# Design review: a minibinder against an Actinomycetes aminoglycoside phosphotransferase

Target, aminoglycoside phosphotransferase: MHPQLALALEPVLRDLRATGGPLPRVVPSDWPGDGGVAGAMLWHSDGSGSGISVVLDRPAAEQVAHVTDVVHDWVVEELWGTAPTNWPPCPGHPESHPLEVRRSGDAVEWVCPADGTAVRRVGDLG

Starting binder: MLRHPARARLVILPDGELIARILLRDAETNAAVKVVEVYEELASEEDLRRLVAEIFATDGFPDVEIEPLSGGGVRVTFTSPSPTVTIRARLRR

Here is the predicted structure of the unmutated complex.
């Protein structure tokens, strides 16, 4: 796996491990020759999968925010029909909605969508 | 009127078939509302974009904004007075 993609994935994967969320099977994949994109597949437990990538040599916060957003959707799709999809649970509203990824400068944060409050940095749910 | 983000992406099934998967979220809470799978002959992100535009237009959202996402798939933005919106999938040959 390209090191920039691995570094961009680490915070959200750490959050999934810390919270007992489902983990994608991440498999490096051919990247396009279109100017420095690193890619992988995210495989679901049912054998379906979708792509994830980063544009190389972009700010780390941009890469982390993008990757976290893609993995968050992957988690919802993995849980859909079998378990509650409100991951990560919003501490103020744990039964109603998940946190949402938001970038603020160099910080990438889990934010409550109801009030805009940053709860934790991505990677720090544990 | 609420702005709804939806996301669609290409998904490879276990048999190697490529489909579109659309995730709809509540416009106010970000809670997952529905996952829609669309079984069509897709080969590219451009096919995905055209298919998504057609589906949303058929369900009463002809003026959607479609934005490609870095790393694949598209964000679909539309407006509705309801915070929760579902989309009906249709199969084509």
């Amino acid at each position: 796996m390209h090191p920039q993609l691995a570094l961009a994935l680490e915070p959200v994967l750490r959050d999934l491990r810390a919270t007992g969320g489902p983990l994608p099977r991440v498999v490096p994949s051919d990247w396009p020759g279109d100017g420095g994109v690193a890619g992988a597949m995210l495989w679901h437990s049912d054998g379906s999968g979708s792509g994830i990538s980063v544009v190389l040599d972009r700010p780390a916060a941009e890469q982390v925010a993008h990757v976290t957003d893609v993995v968050h959707d992957w988690v919802v799709e993995e849980l859909w029909g079998t378990a509650p999809t409100n991951w990560p649970p919003c501490p103020g509203h744990p039964e109603s909605h998940p946190l949402e990824v938001r970038r603020s400068g160099d910080a990438v944060e889990w934010v409550c969508p109801a009030d805009g409050t940053a709860v934790r940095r991505v990677g720090d749910l544990g | 009127m609420l702005r709804h983000p939806a996301r669609a992406r290409l998904v490879i099934l276990p048999d190697g078939e490529l489909i579109a998967r659309i995730l709809l979220r509540d416009a106010e809470t970000n809670a997952a509302v529905k996952v829609v799978e669309v079984y069509e002959e897709l080969a590219s992100e451009e096919d995905l974009r055209r298919l998504v535009a057609e589906i949303f237009a058929t369900d009463g959202f002809p003026d959607v904004e479609i934005e490609p996402l870095s790393g694949g798939g598209v964000r679909v933005t539309f407006t509705s007075p309801s915070p929760t919106v579902t989309i009906r999938a249709r199969l084509r040959r």

On the target, the site includes a strand running through G49, S50 and S53, with W31 and P32 in a nearby loop. A target helix presents acidic D69, D73 and E77 alongside nonpolar V70 and V76, and further loops supply W80 and H97. The 93-residue binder starts with its first strand paired to target G49 and its arginines R7, R9, R21 and R25 facing the acidic helix.

All structures and changes in binding described here come from computation, not experiment. Each candidate is built on and compared with the incumbent, the best design so far.

## The binder's first strand and neighboring sheet

Candidate 1 combines P14L, V33I and V35W and is predicted to bind much more weakly. In the incumbent, binder P14 rests against target G47 and S48, while V35 meets target W80 and V33 only grazes it. The candidate cannot be placed reliably on the target. Larger side chains may crowd these contacts, but no single substitution can be blamed.

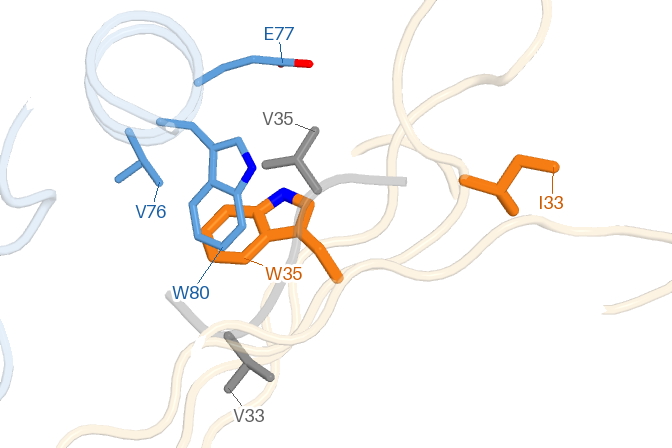
V35W and V33I near target V76, E77 and W80, with old side chains in gray, new ones in orange and target residues in blue. Dashes in these pictures mark polar contacts in a single prediction; the text follows the consensus of the predictions, so the two can differ.

Candidate 2 makes L10Y alone and comes out far behind in the prediction. Leucine and tyrosine alike only brush target G49 and S50, so the contacts do not explain the loss. The larger, more polar ring may fit the binder's own structure less well.

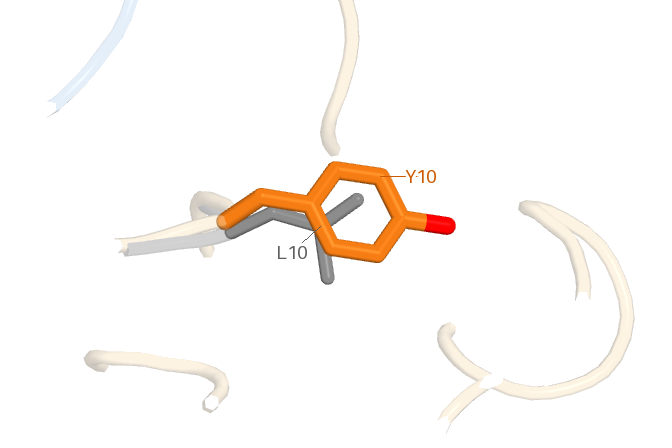
L10Y on the binder, with no target residue near enough to show.

For candidate 3, with L10G, I12M and L23A, the predicted effect is strongly negative. The incumbent's I12 forms a backbone hydrogen bond with target G49, and its L23 lies against target D73 and V76. No dependable complex emerges for the candidate. Glycine tends to loosen a strand and alanine offers less packing surface than leucine, so either could contribute.

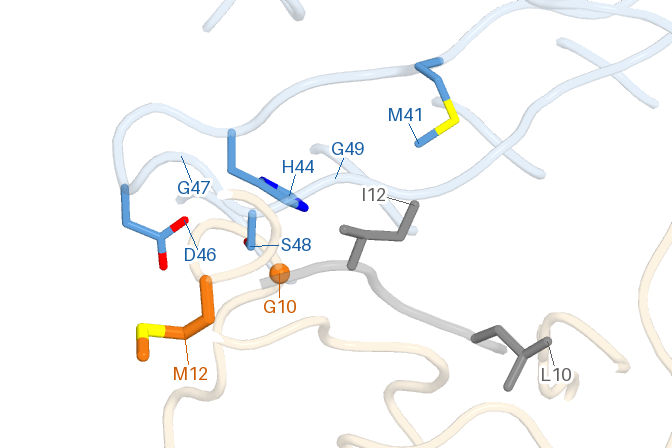
I12M and L10G, overlaid on the earlier design's pose, near target M41, H44 and D46 through G49.

## The acidic helix and the binder strands around it

Candidate 4 introduces G73R, which is predicted to improve binding. Glycine makes no lasting contact, whereas arginine forms salt bridges with target D69 and D73 and leans on target V70. Its charged tip and long nonpolar stem plausibly suit this mixed surface. Elsewhere, binder L10 gains contact with target W31, and binder R9 and R21 gain hydrogen bonds to target S50 and S48, respectively. G73R is carried forward.

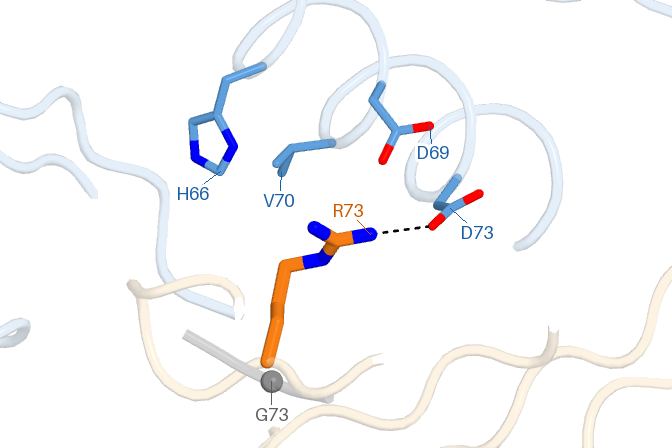
G73R beside target H66, D69, V70 and D73.

Candidate 5, carrying R9V, L10V and T29N, is predicted to impair binding severely. In the incumbent, R9 hydrogen bonds to target S50 and pairs with target E77, L10 touches target W31, and T29 touches target H97. The candidate's placement is too uncertain to assign new contacts. Valine cannot reproduce arginine's polar interactions, a likely cost that is not separated from the other substitutions.

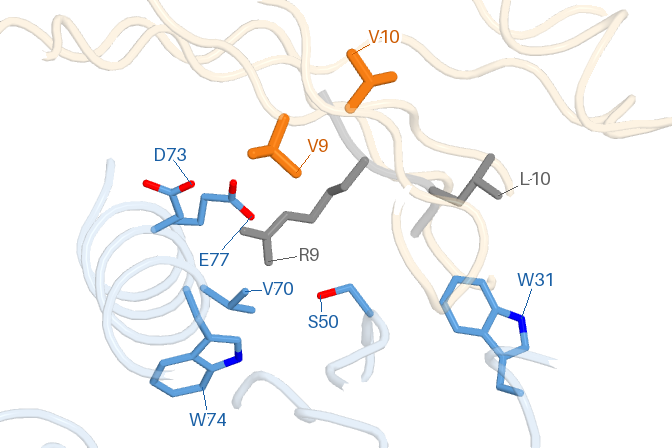
R9V and L10V, overlaid on the earlier design's pose, with target W31, S50, D73 and E77.

With E28D, S70P and R73V, candidate 6 comes out behind in the prediction. Proline removes binder S70's hydrogen bonds to target S53 and H66. Valine gives up R73's salt bridges and its contact with target V70, while binder residue 28 stays peripheral, near target P113. The loss probably arises at binder position 70, 73 or both.

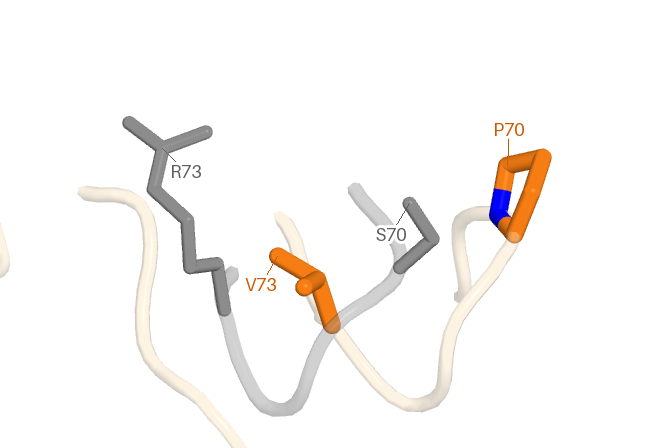
S70P and R73V, with the old binder overlaid on the new pose and no target residue near enough to show.

Candidate 7 brings together L10N, R25K and R73L, and its predicted binding is far weaker. Binder K25 preserves the salt bridge to target D73, but N10 loses target W31 and L73 finds no steady partner on the helix. Binder S70 also loses its hydrogen bond to target S53. These missing contacts are likelier causes than the lysine, although it is not tested alone.

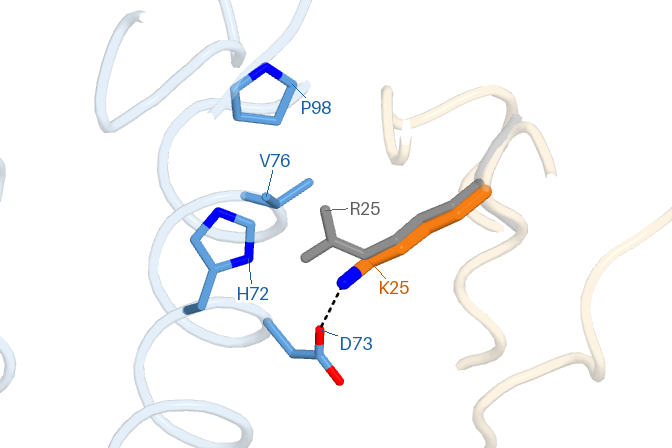
R25K among target H72, D73, V76 and P98.

## The target strand and the W31 patch

Candidate 8 makes P5R, I12V and S82D and comes out ahead in the prediction. Binder V12 keeps the backbone pairing with target G49, while its smaller side chain settles against target W43 and G49 instead of W31. Binder positions 5 and 82 have no persistent target contact before or after. The gain could reflect a better fit at the strand edge or indirect effects of the new charges. All three substitutions enter the incumbent.

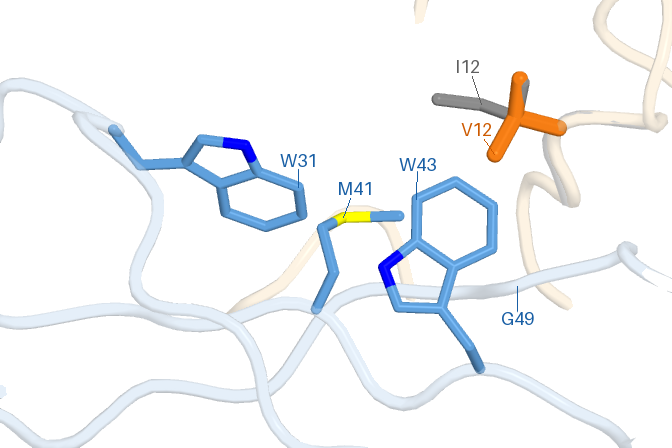
I12V with target W31, M41, W43 and G49.

Candidate 9, with L13N, G72L and R73I, is predicted to bind more tightly. Where glycine only skims target W31, binder L72 lies against both W31 and P32. In the incumbent, binder R73 now hydrogen bonds to target S50 and G51 rather than pairing with the acids; isoleucine drops those bonds but keeps the contact with target V70. Binder residue 13 remains at the margin.

Added nonpolar packing is a reasonable explanation, though the substitutions are not separated. In this setting, binder position 73 evidently does not need a charge. All three are carried forward.

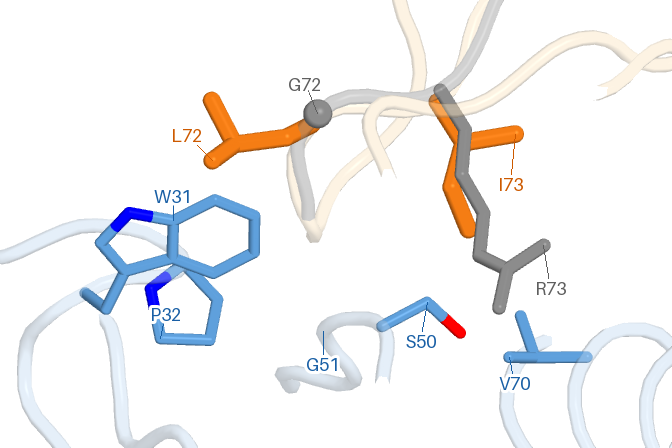
R73I and G72L with target W31, P32, S50, G51 and V70.

K34A, G71D and I73P give candidate 10 a large negative predicted effect. Binder G71 bonds to target S53 through its backbone, whereas D71 hydrogen bonds to target S53 and H66 and touches W31 and I52. However, binder P73 leaves target V70 for M41 and S50, and binder R9 loses its salt bridge to target D73. Binder residue 34 stays marginal. Proline may distort its strand, and aspartate may be unwelcome near an acidic helix despite its new contacts.

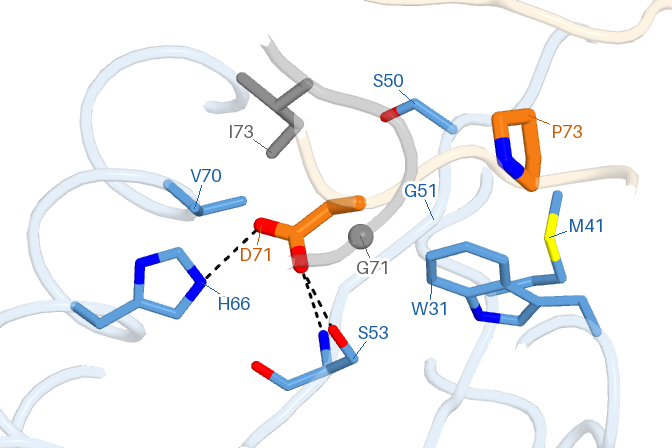
G71D and I73P near target W31, M41, S50, S53, H66 and V70.

Candidate 11 carries E28D, A32S and L72I and falls far behind in the prediction. Serine loses the contact that binder A32 makes with target V76 and W80. Binder I72 retains target W31 but trades P32 for G51, and nearby binder S70 loses its hydrogen bonds to target S53 and H66. Binder residue 28 changes little. Polarity at a nonpolar patch and a branched side chain that shifts the loop are both plausible costs.

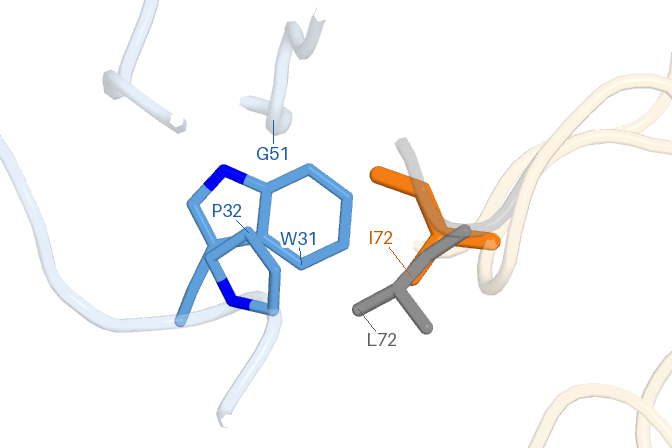
L72I beside target W31, P32 and G51.

Candidate 12 combines V11A, V12M and P14L, which are predicted to impair binding greatly. Binder A11 moves against target S50, M12 exchanges target W31 for W43 while still pairing with G49, and L14 meets target D46 and G47 rather than G47 and S48. Farther away, binder R9 loses its salt bridge to target D73, and binder S70 and G71 lose backbone hydrogen bonds. This suggests that changes along the first strand can unsettle distant contacts.

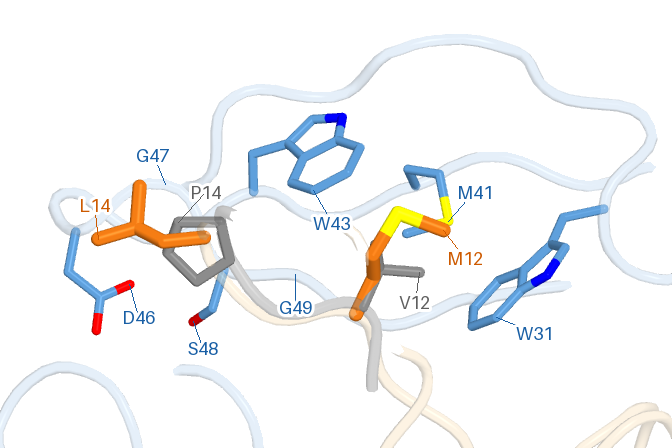
V12M and P14L with target W31, W43 and D46 through G49.

For candidate 13, the substitutions are V35I, G71R and L72D, and predicted binding is much weaker. Binder I35 keeps valine's contacts with target E77 and W80. Binder R71 turns to target P32 and G33, giving up glycine's bond to target S53. Binder D72 bonds to the target G51 backbone but puts a charge against W31, where leucine offers a nonpolar surface. Since binder S70 also loses its bonds to target S53, a disrupted loop is the likeliest cause.

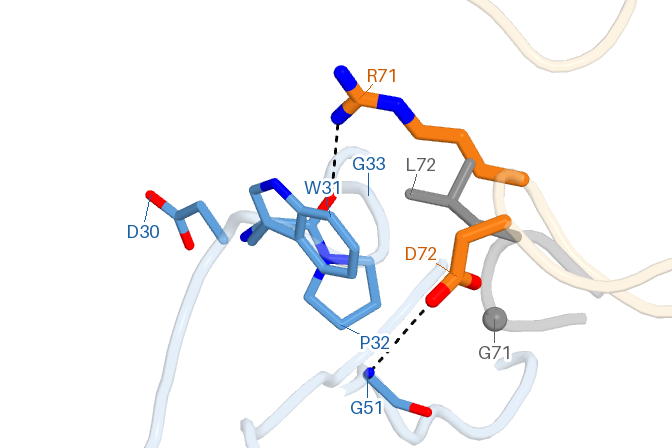
G71R and L72D, with the old binder overlaid on the new pose, near target W31, P32, G33 and G51.

Candidate 14 introduces A31N, S70Q and I73F; the predicted effect is strongly negative. Binder N31 keeps target H97 and adds a bond to the target S96 backbone, Q70 still bonds to target S53, and F73 still touches target V70. Binder T29 loses target H97, and the backbone bonds from binder residues 70 and 71 disappear. With so much retained, the contacts explain the loss only partly, though larger side chains may displace the loop.

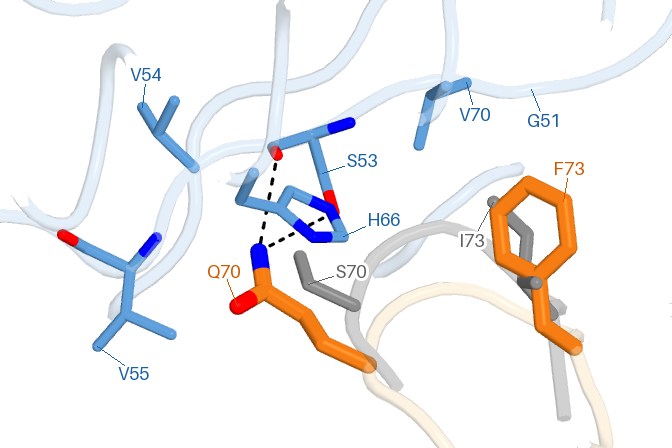
S70Q and I73F near target G51, S53, V55, H66 and V70.

## The arginines facing target D73

With R9T, V12Y and A32L, candidate 15 is predicted to bind far more weakly. Threonine loses binder R9's salt bridges to target D73 and E77 and scarcely reaches target S50. Binder Y12 preserves the backbone pairing but moves from target W31 to M41 and W43. Binder L32 adds target T85 to V76 and W80, while binder L23 loses target V76. Lost charge pairing may outweigh the new packing, or the added bulk may itself be harmful.

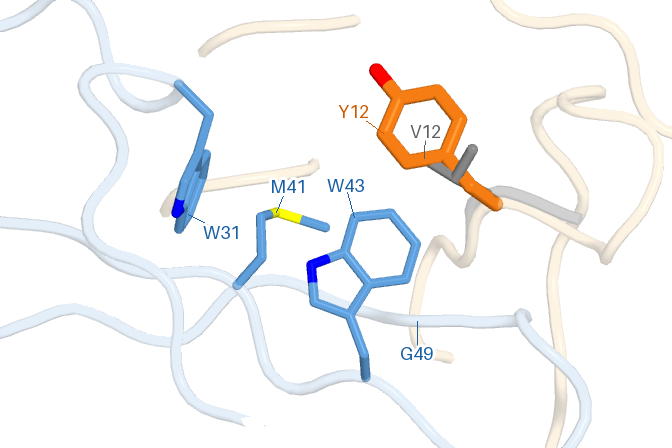
V12Y among target W31, M41, W43 and G49.

Candidate 16 makes R25T alone and comes out far behind in the prediction. Binder R25 forms a salt bridge with target D73, whereas the short, neutral threonine holds no stable contact. Binder R9 also loses its bridge to target D73, and a new one between binder R5 and target E100 does not compensate. Because the substitution is isolated, it supports the inference that a long, positive side chain here helps anchor the sheet to the helix.

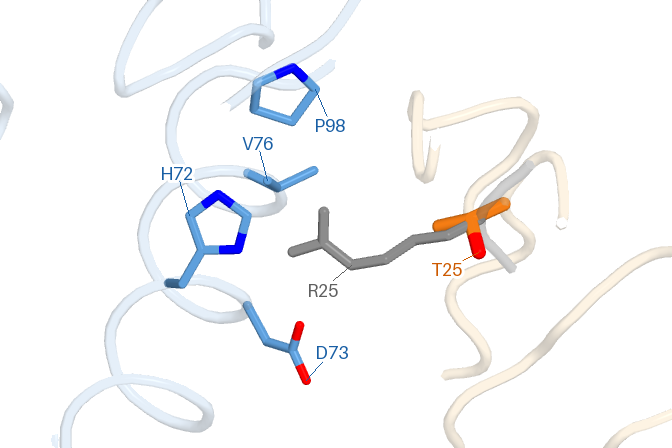
R25T beside target H72, D73, V76 and P98.

## The interface as a whole

The best design is candidate 9, which is predicted to bind much more tightly than the start. It differs by P5R, I12V, L13N, G72L, G73I and S82D.

Final binder: MLRHRARARLVVNPDGELIARILLRDAETNAAVKVVEVYEELASEEDLRRLVAEIFATDGFPDVEIEPLSGLIVRVTFTSPDPTVTIRARLRR

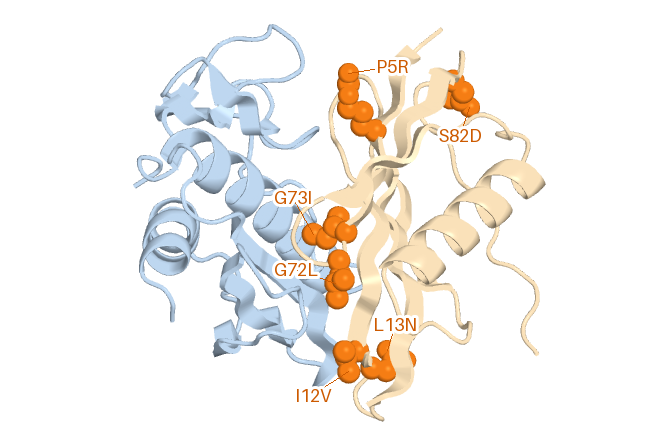
The final complex, with the target in pale blue, the binder in pale orange and side chains that differ from the start as orange spheres.

The predictions favor a binder that meets the acidic helix with long, positive side chains. Binder R7, R9, R21 and R25 pair with target D73 or E77, with the most direct evidence for R25. Modest nonpolar residues at binder L23, A32 and V35 cover the adjoining target surface around V76 and W80.

Along the target strand, the favored arrangement keeps binder L10 and P14, with a compact V12 paired to target G49. Binder S70 and G71 provide a small hydrogen-bonding loop at target S53, followed by L72 against target W31 and P32. Binder position 73 does best with a side chain that reaches target V70, either arginine or, alongside L72, isoleucine, although that contact alone is no guarantee.

The predictions argue against shortening binder R9 or R25, replacing L10, enlarging positions 12, 14, 70 or 71, placing an acid at 71 or 72, and putting proline at 70 or 73. Of these warnings, only those for L10 and R25 rest on single substitutions; the rest are inferred from combinations.